Side-chain swaps in a minibinder against an HNH endonuclease motif protein

The target was an HNH endonuclease signature motif containing protein from Burkholderiaceae.

Target sequence: MSVEVRQEQPAFRKAVFEAYGRRCAVSGCDIPEVLEAAHLRGRNWRSGHNAATDGILLRRDLHTLYDRELLELSDGFARFSPRVAHHYAHLEGVSTR

Starting binder: MAERYSEFELELFELEDRILELGVEAVLAEIGYAGVDLDEMSDDEIDRLARDNPQAFGVYIAYYNRVRPRRYQ

In silico complex, binder last:
Amino acid sequence: MSVEVRQEQPAFRKAVFEAYGRRCAVSGCDIPEVLEAAHLRGRNWRSGHNAATDGILLRRDLHTLYDRELLELSDGFARFSPRVAHHYAHLEGVSTR
Amino acid sequence: MAERYSEFELELFELEDRILELGVEAVLAEIGYAGVDLDEMSDDEIDRLARDNPQAFGVYIAYYNRVRPRRYQ
């Protein structure tokens, strides 16, 4: 039975949760039921799907925006597409560290 | 003082729950978008929703949150 999918997903989530203090890196939300460990784009999920440094903890709506390229995180700050910027103005420019 | 969330953000989470409970087609019908196929929308159509119809755009995002496979994650 393959264990890597179960272990890697829960281990990745746990590692990213711990690295980000169980809070969304952008919004500060600490409700675990709506938080997701997202792989950083450009970190190559193939080689780093298990390390906390390859992920970021995001509220699930922000994770969706990231996947849809409506939220960019590449410079360590949250940058929202004009399509959604007026809905997320209070989060624009927040440091993800 | 619910300062950490915009109206869009709060509505978005409610829409996610409604989509889970009722299905996206029923939720679309409630807002006048019956029969719209969210899986078939082009990037241009999504841009127009985001610009022109925040409610429908919110349903699109909420649908993507709840039914999109997370296999890259």
């Amino acid at each position: 039975m393959s264990v890597e999918v179960r272990q890697e997903q829960p281990a990745f989530r746990k590692a990213v949760f711990e690295a980000y203090g169980r809070r969304c890196a952008v919004s500060g939300c600490d409700i675990p039921e709506v938080l997701e460990a997202a792989h950083l784009r450009g970190r190559n999920w193939r080689s780093g799907h298990n390390a906390a440094t390859d992920g970021i903890l995001l509220r699930r709506d922000l994770h969706t925006l990231y996947d849809r390229e409506l939220l960019e995180l590449s410079d360590g700050f949250a940058r929202f597409s004009p399509r959604v910027a007026h809905h997320y103005a209070h989060l624009e420019g927040v440091s993800t560290r | 003082m619910a300062e950490r969330y915009s109206e869009f953000e709060l509505e978005l989470f409610e829409l996610e729950d409604r989509i889970l409970e009722l299905g996206v087609e029923a939720v679309l019908a409630e807002i006048g978008y019956a029969g719209v196929d969210l899986d078939e929308m082009s990037d241009d159509e999504i841009d127009r929703l985001a610009r022109d119809n925040p409610q429908a755009f919110g349903v699109y995002i909420a649908y993507y949150n709840r039914v999109r496979p997370r296999r890259y994650q």

All structures and binding outcomes here were predicted by computation, and none was measured.

Variant N65S/Y72W gave a gain in predicted affinity and became the baseline. In the binder's fourth helix, serine kept the asparagine's hydrogen bond to target T64, added a backbone bond to it and rested against target R60. In the binder's tail, W72 reached target N44, where tyrosine had made no lasting contact. Binder D43 lost its salt bridge to target R68. A closer fit at either swapped position may have helped.

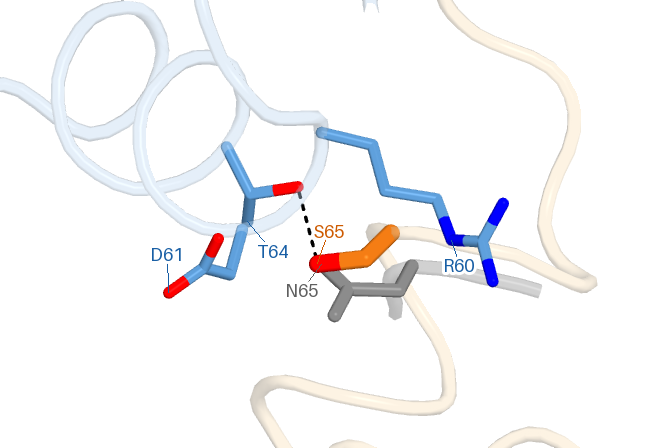
N65S beside target R60, D61 and T64, with the old side chain in gray, the new one in orange and target residues in blue. In every panel, a dashed line is a polar contact in that particular model; the discussion ignores those that don't recur across predictions.

Predicted affinity after F8L/D43H was reduced. F8, in the binder's first helix, had lain against target H87 and Y88, whereas leucine reached only H87. In the third helix, histidine gave up the salt bridge from D43 to target R83. Lost aromatic packing and lost charge pairing were both plausible causes.

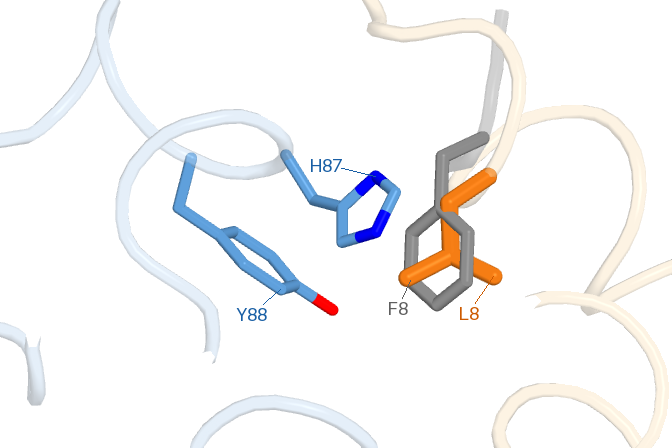
F8L beside target H87 and Y88.

With F8E/F13M in place, the binder was predicted to fall far short of the baseline, and no reliable bound arrangement emerged. The two first-helix phenylalanines had covered target H87, Y88 and R59. Glutamate brought a charge to an aromatic patch and methionine removed a flat face from beside an arginine, either of which could have undermined docking.

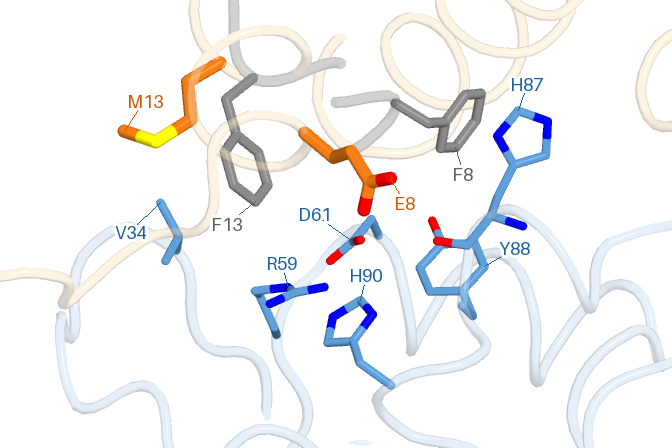
F8E/F13M with target residues including R59, H87 and Y88.

The E9R/F57Q variant was predicted to bind much worse, again without a dependable placement. Binder E9 had formed a salt bridge with target R59, hydrogen-bonded to H90 and leaned on Y88. Arginine might have suited the nearby target D61, but would be expected to repel R59. Glutamine also made polar a fourth-helix position that had covered target V84 and H87.

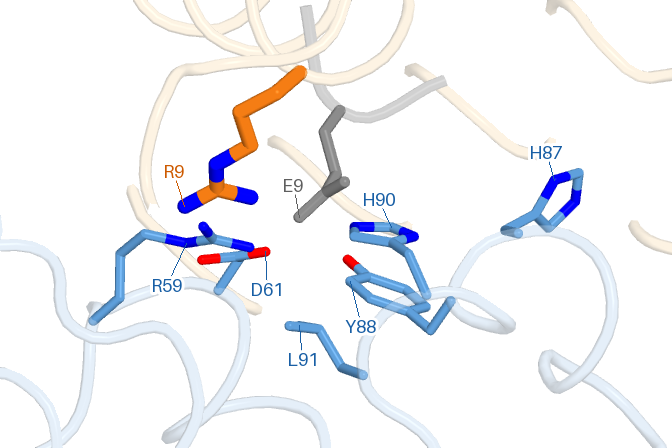
E9R near target R59, D61, Y88 and H90, with the variant laid onto the earlier design's pose.

Variant E16K/R66Q brought a loss in predicted affinity. Both binder positions had faced target R60, with E16 forming a salt bridge and R66 lying against it despite their like charges. Lysine made no stable contact, glutamine only grazed R60, and the binder shifted. Any relief of repulsion at position 66 apparently failed to offset the lost pairing and packing.

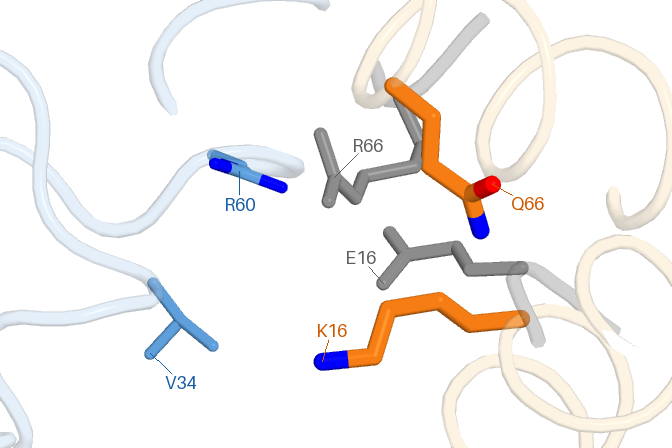
E16K/R66Q beside target V34 and R60.

Modelled affinity after F13N/F57N was sharply reduced, and the complex could not be placed with confidence. Small polar amides replaced the binder rings that had met target R59, V84 and H87. Removing so much hydrophobic surface probably weakened the interface, and perhaps the binder's own fold.

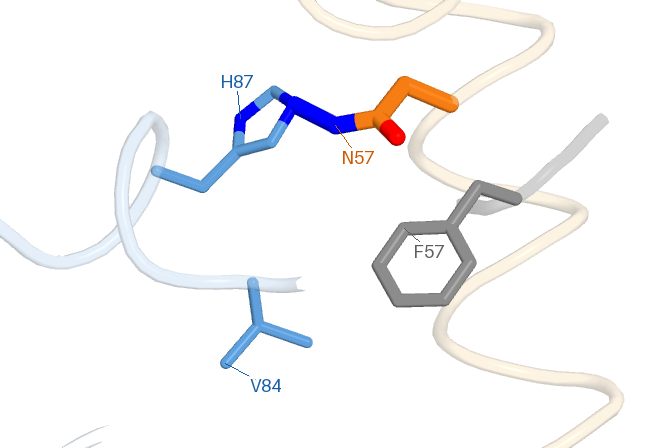
F57N beside target V84 and H87.

With Q55V/F57M in place, the binder outperformed the baseline in prediction, and both fourth-helix swaps were carried forward. Position 55 made no persistent target contact before or after. M57 only brushed target L70 and V84, in place of the ring's firmer contact with V84 and H87. Around target R83, binder I46 gained packing and D47 lost it. These contacts did not readily explain the gain, but position 57 evidently tolerated a flexible hydrophobic chain.

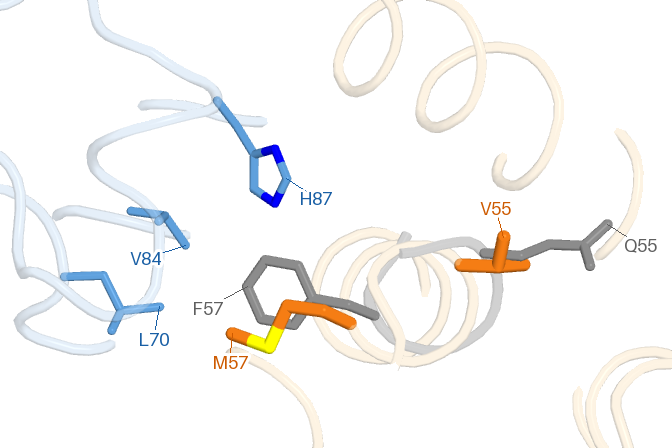
F57M/Q55V with target L70, V84 and H87.

The Y5A/S65R variant was predicted to bind far worse and had no trustworthy docking. Y5, in the binder's opening loop, had only skimmed target R59 and H90, while S65 had sat against R60 and hydrogen-bonded to T64. Arginine may have been too large and too positive beside R60, although losing the tyrosine could also have mattered.

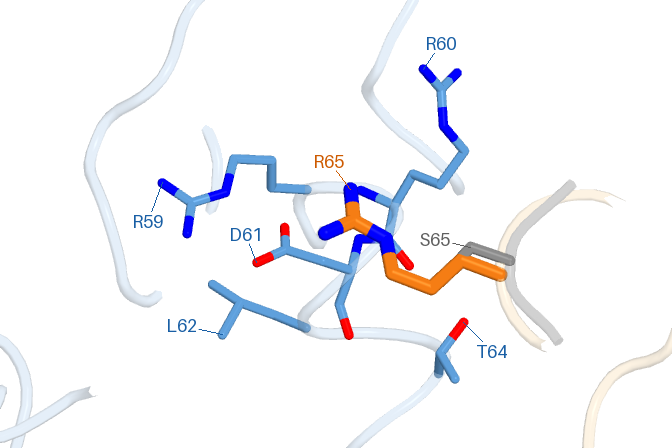
S65R near target R60, D61 and T64, with the variant laid onto the earlier design's pose.

Variant Y5D produced a large loss in predicted affinity. Aspartate retained only a faint touch on target H90, and the binder shifted. Binder S6 lost its hydrogen bond to the backbone of target H87 and binder E9 left target Y88, while new contacts to target V34, H86 and H87 did not compensate. Despite its light contacts, the tyrosine may have helped seat this end of the binder.

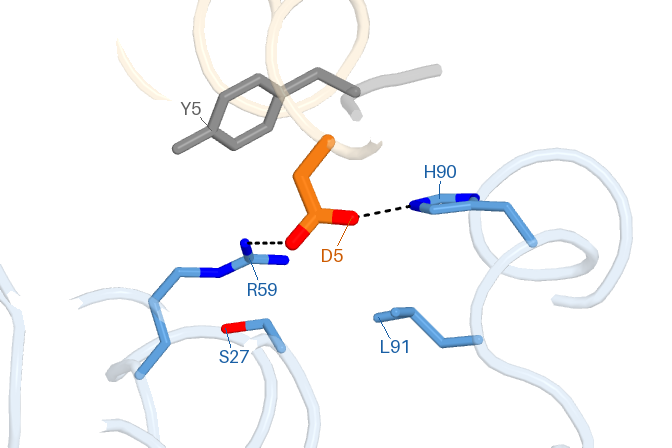
Y5D near target R59, H90 and L91.

Computed affinity after Y60W/R71W was reduced. In the binder's fourth helix, Y60 had hydrogen-bonded to target R68, whereas tryptophan lay against R68 and L70 without that bond. Position 71 in the tail had no sustained contact in either form. Binder D43 also lost its salt bridge to target R83, and binder Y64 came away from R68, suggesting that extra bulk was a poor exchange for polar pairing.

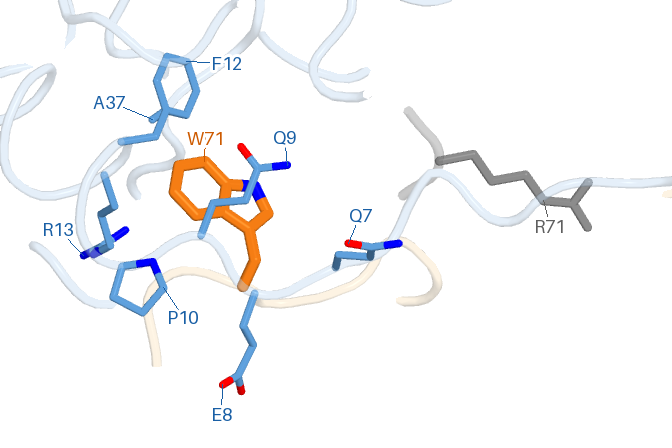
R71W near target Q9, P10, F12 and R13, with the old binder laid onto the new pose.

With F8Y in place, the binder was predicted to underperform the baseline by a wide margin. The ring still met target H87 and Y88, but binder S6 lost its hydrogen bond to the H87 backbone. Small gains at target R68 and T64 did not make up the difference. The added hydroxyl may have been hard to accommodate, so an aromatic ring alone was not enough.

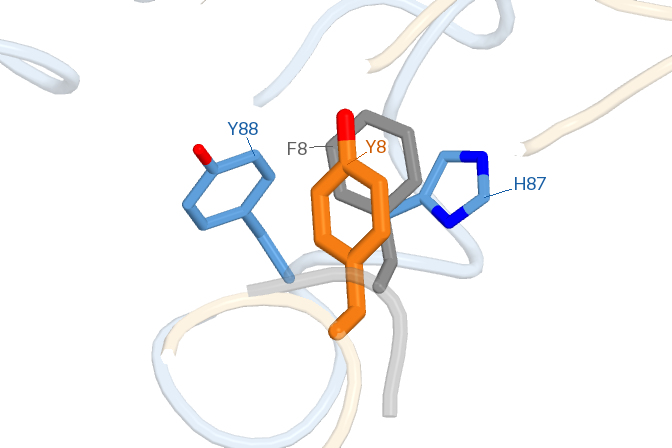
F8Y beside target H87 and Y88.

The S65E/Q73S variant was predicted to bind much worse, with no credible bound pose. The binder's terminal Q73 had made no regular target contact, which left position 65 the likelier cause. Glutamate could in principle pair with target R60, but it was longer than serine and close to target D61. Together with the earlier arginine variant, this suggested a site with little room for a long charged chain.

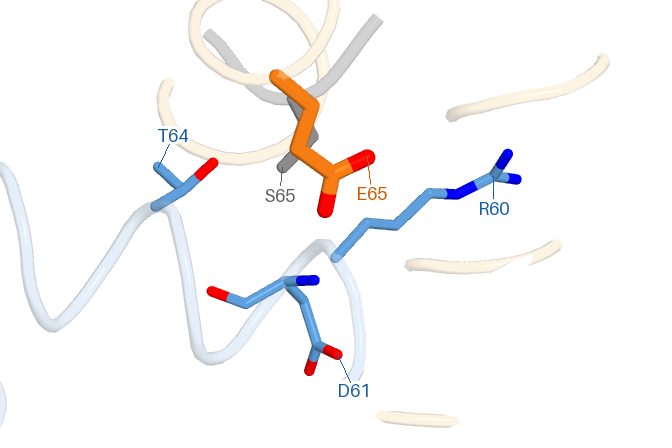
S65E beside target R60, D61 and T64.

Variant D43E gave a gain in predicted affinity and became the baseline. Like aspartate, glutamate at this third-helix position formed a salt bridge with target R83, alongside a backbone hydrogen bond. The contacts did not account for the gain, though the extra methylene may have let the same charges meet with less strain.

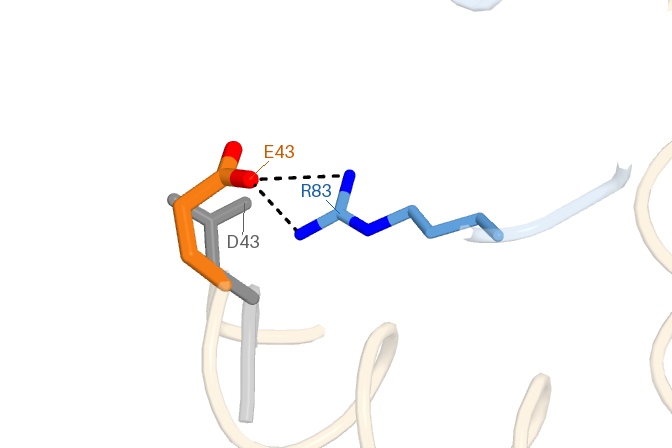
D43E beside target R83.

Predicted affinity after I61M was greatly reduced. Isoleucine in the binder's fourth helix had nestled against target T64 and L65, whereas methionine kept L65 but traded T64 for D61. Further away, binder E43 and I46 lost their hold on target R83. The compact, branched chain may have set the fit of the helices in a way that methionine could not.

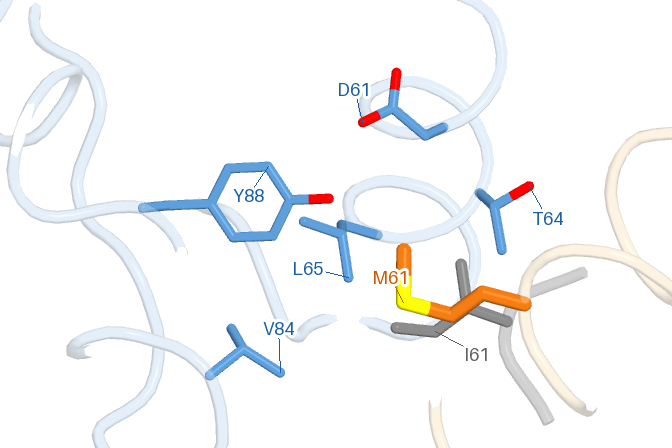
I61M among target residues including D61, T64 and L65.

With F8L alone in place, the binder was predicted to fall well below the baseline. Leucine again reached target H87 but not Y88. Binder P54 gained contacts with target H86 and H87, but binder S6, E9 and I61 lost theirs with target H87, Y88 and T64, respectively. The swap was thus harmful without D43H, probably because leucine lacked the ring's breadth.

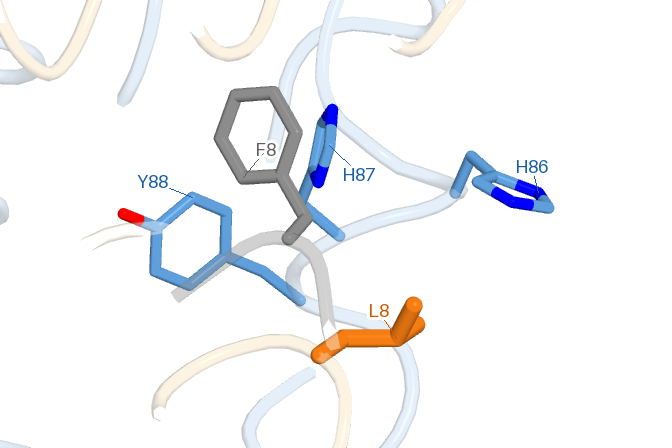
F8L beside target H86, H87 and Y88.

The Y5R/F8N variant was predicted to bind far worse, and it docked in a different arrangement. Neither new side chain kept a stable contact, where the binder's two rings had reached target R59, H87, Y88 and H90. This fitted the earlier signs that these aromatics helped position the first helix.

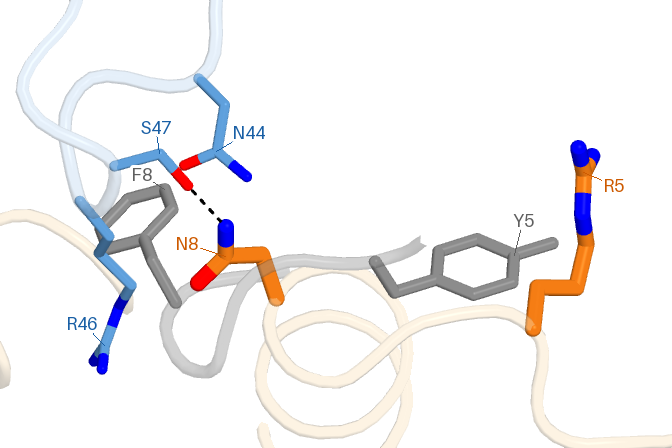
F8N/Y5R with target N44, R46 and S47, the old binder laid onto the new pose.

Variant D47N caused a large loss in predicted affinity. In the binder's third helix, the salt bridge to target R83 became a neutral hydrogen bond, and binder E43 lost its backbone bond to the same arginine. Because asparagine is nearly the same shape as aspartate, the negative charge was probably what mattered.

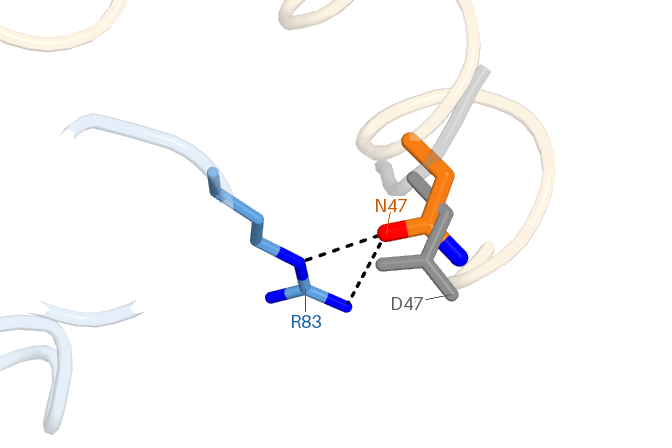
D47N beside target R83.

Modelled affinity after I19V was improved, and the swap was kept. Neither side chain at this first-helix position made a lasting target contact, so the interface offered no explanation. A small adjustment in the binder's own packing was one possibility.

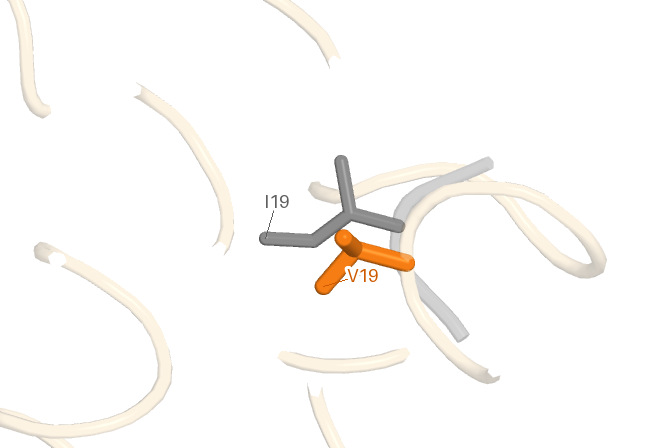
I19V, with no target residue close enough to be drawn.

That variant was the best overall. It carried I19V/D43E/Q55V/F57M/N65S/Y72W and was predicted to bind far better than the starting design, with a confidently modelled interface.

Final binder: MAERYSEFELELFELEDRVLELGVEAVLAEIGYAGVDLDEMSEDEIDRLARDNPVAMGVYIAYYSRVRPRRWQ

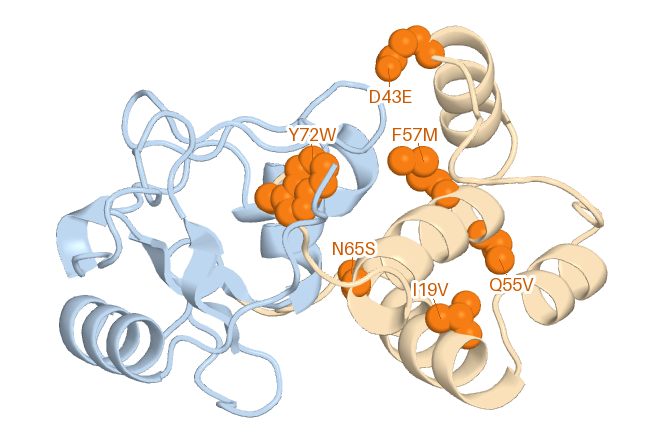
The whole final complex, with the target in pale blue, the binder in pale orange and side chains that differ from the start as orange spheres.

Against this target, the predictions favored a binder that met exposed arginines with acids: E9 for target R59, E16 for target R60, and E43 with D47 for target R83. The clearest evidence for charge came from position 47. They also favored closely fitted packing, with binder F8 against target H87 and Y88, Y5 nearby, F13 over target R59, and branched I61 against target T64 and L65. Binder position 57 suited a hydrophobic chain near target V84.

Polar contacts completed the modelled interface. Small S65 bonded to target T64, Y60 and Y64 to target R68, and S6 to the backbone of target H87. Binder R70, never swapped, formed salt bridges with target E36 and D67, and W72 finally lay against target E4.

The predictions disfavored even conservative replacements of binder F8 and I61, an acid at position 5, and neutralizing D47. On the weaker evidence of paired swaps, they also argued against reversing the charge of E9 or E16, polar residues at 13 or 57, tryptophan at 60, and long charged chains at 65.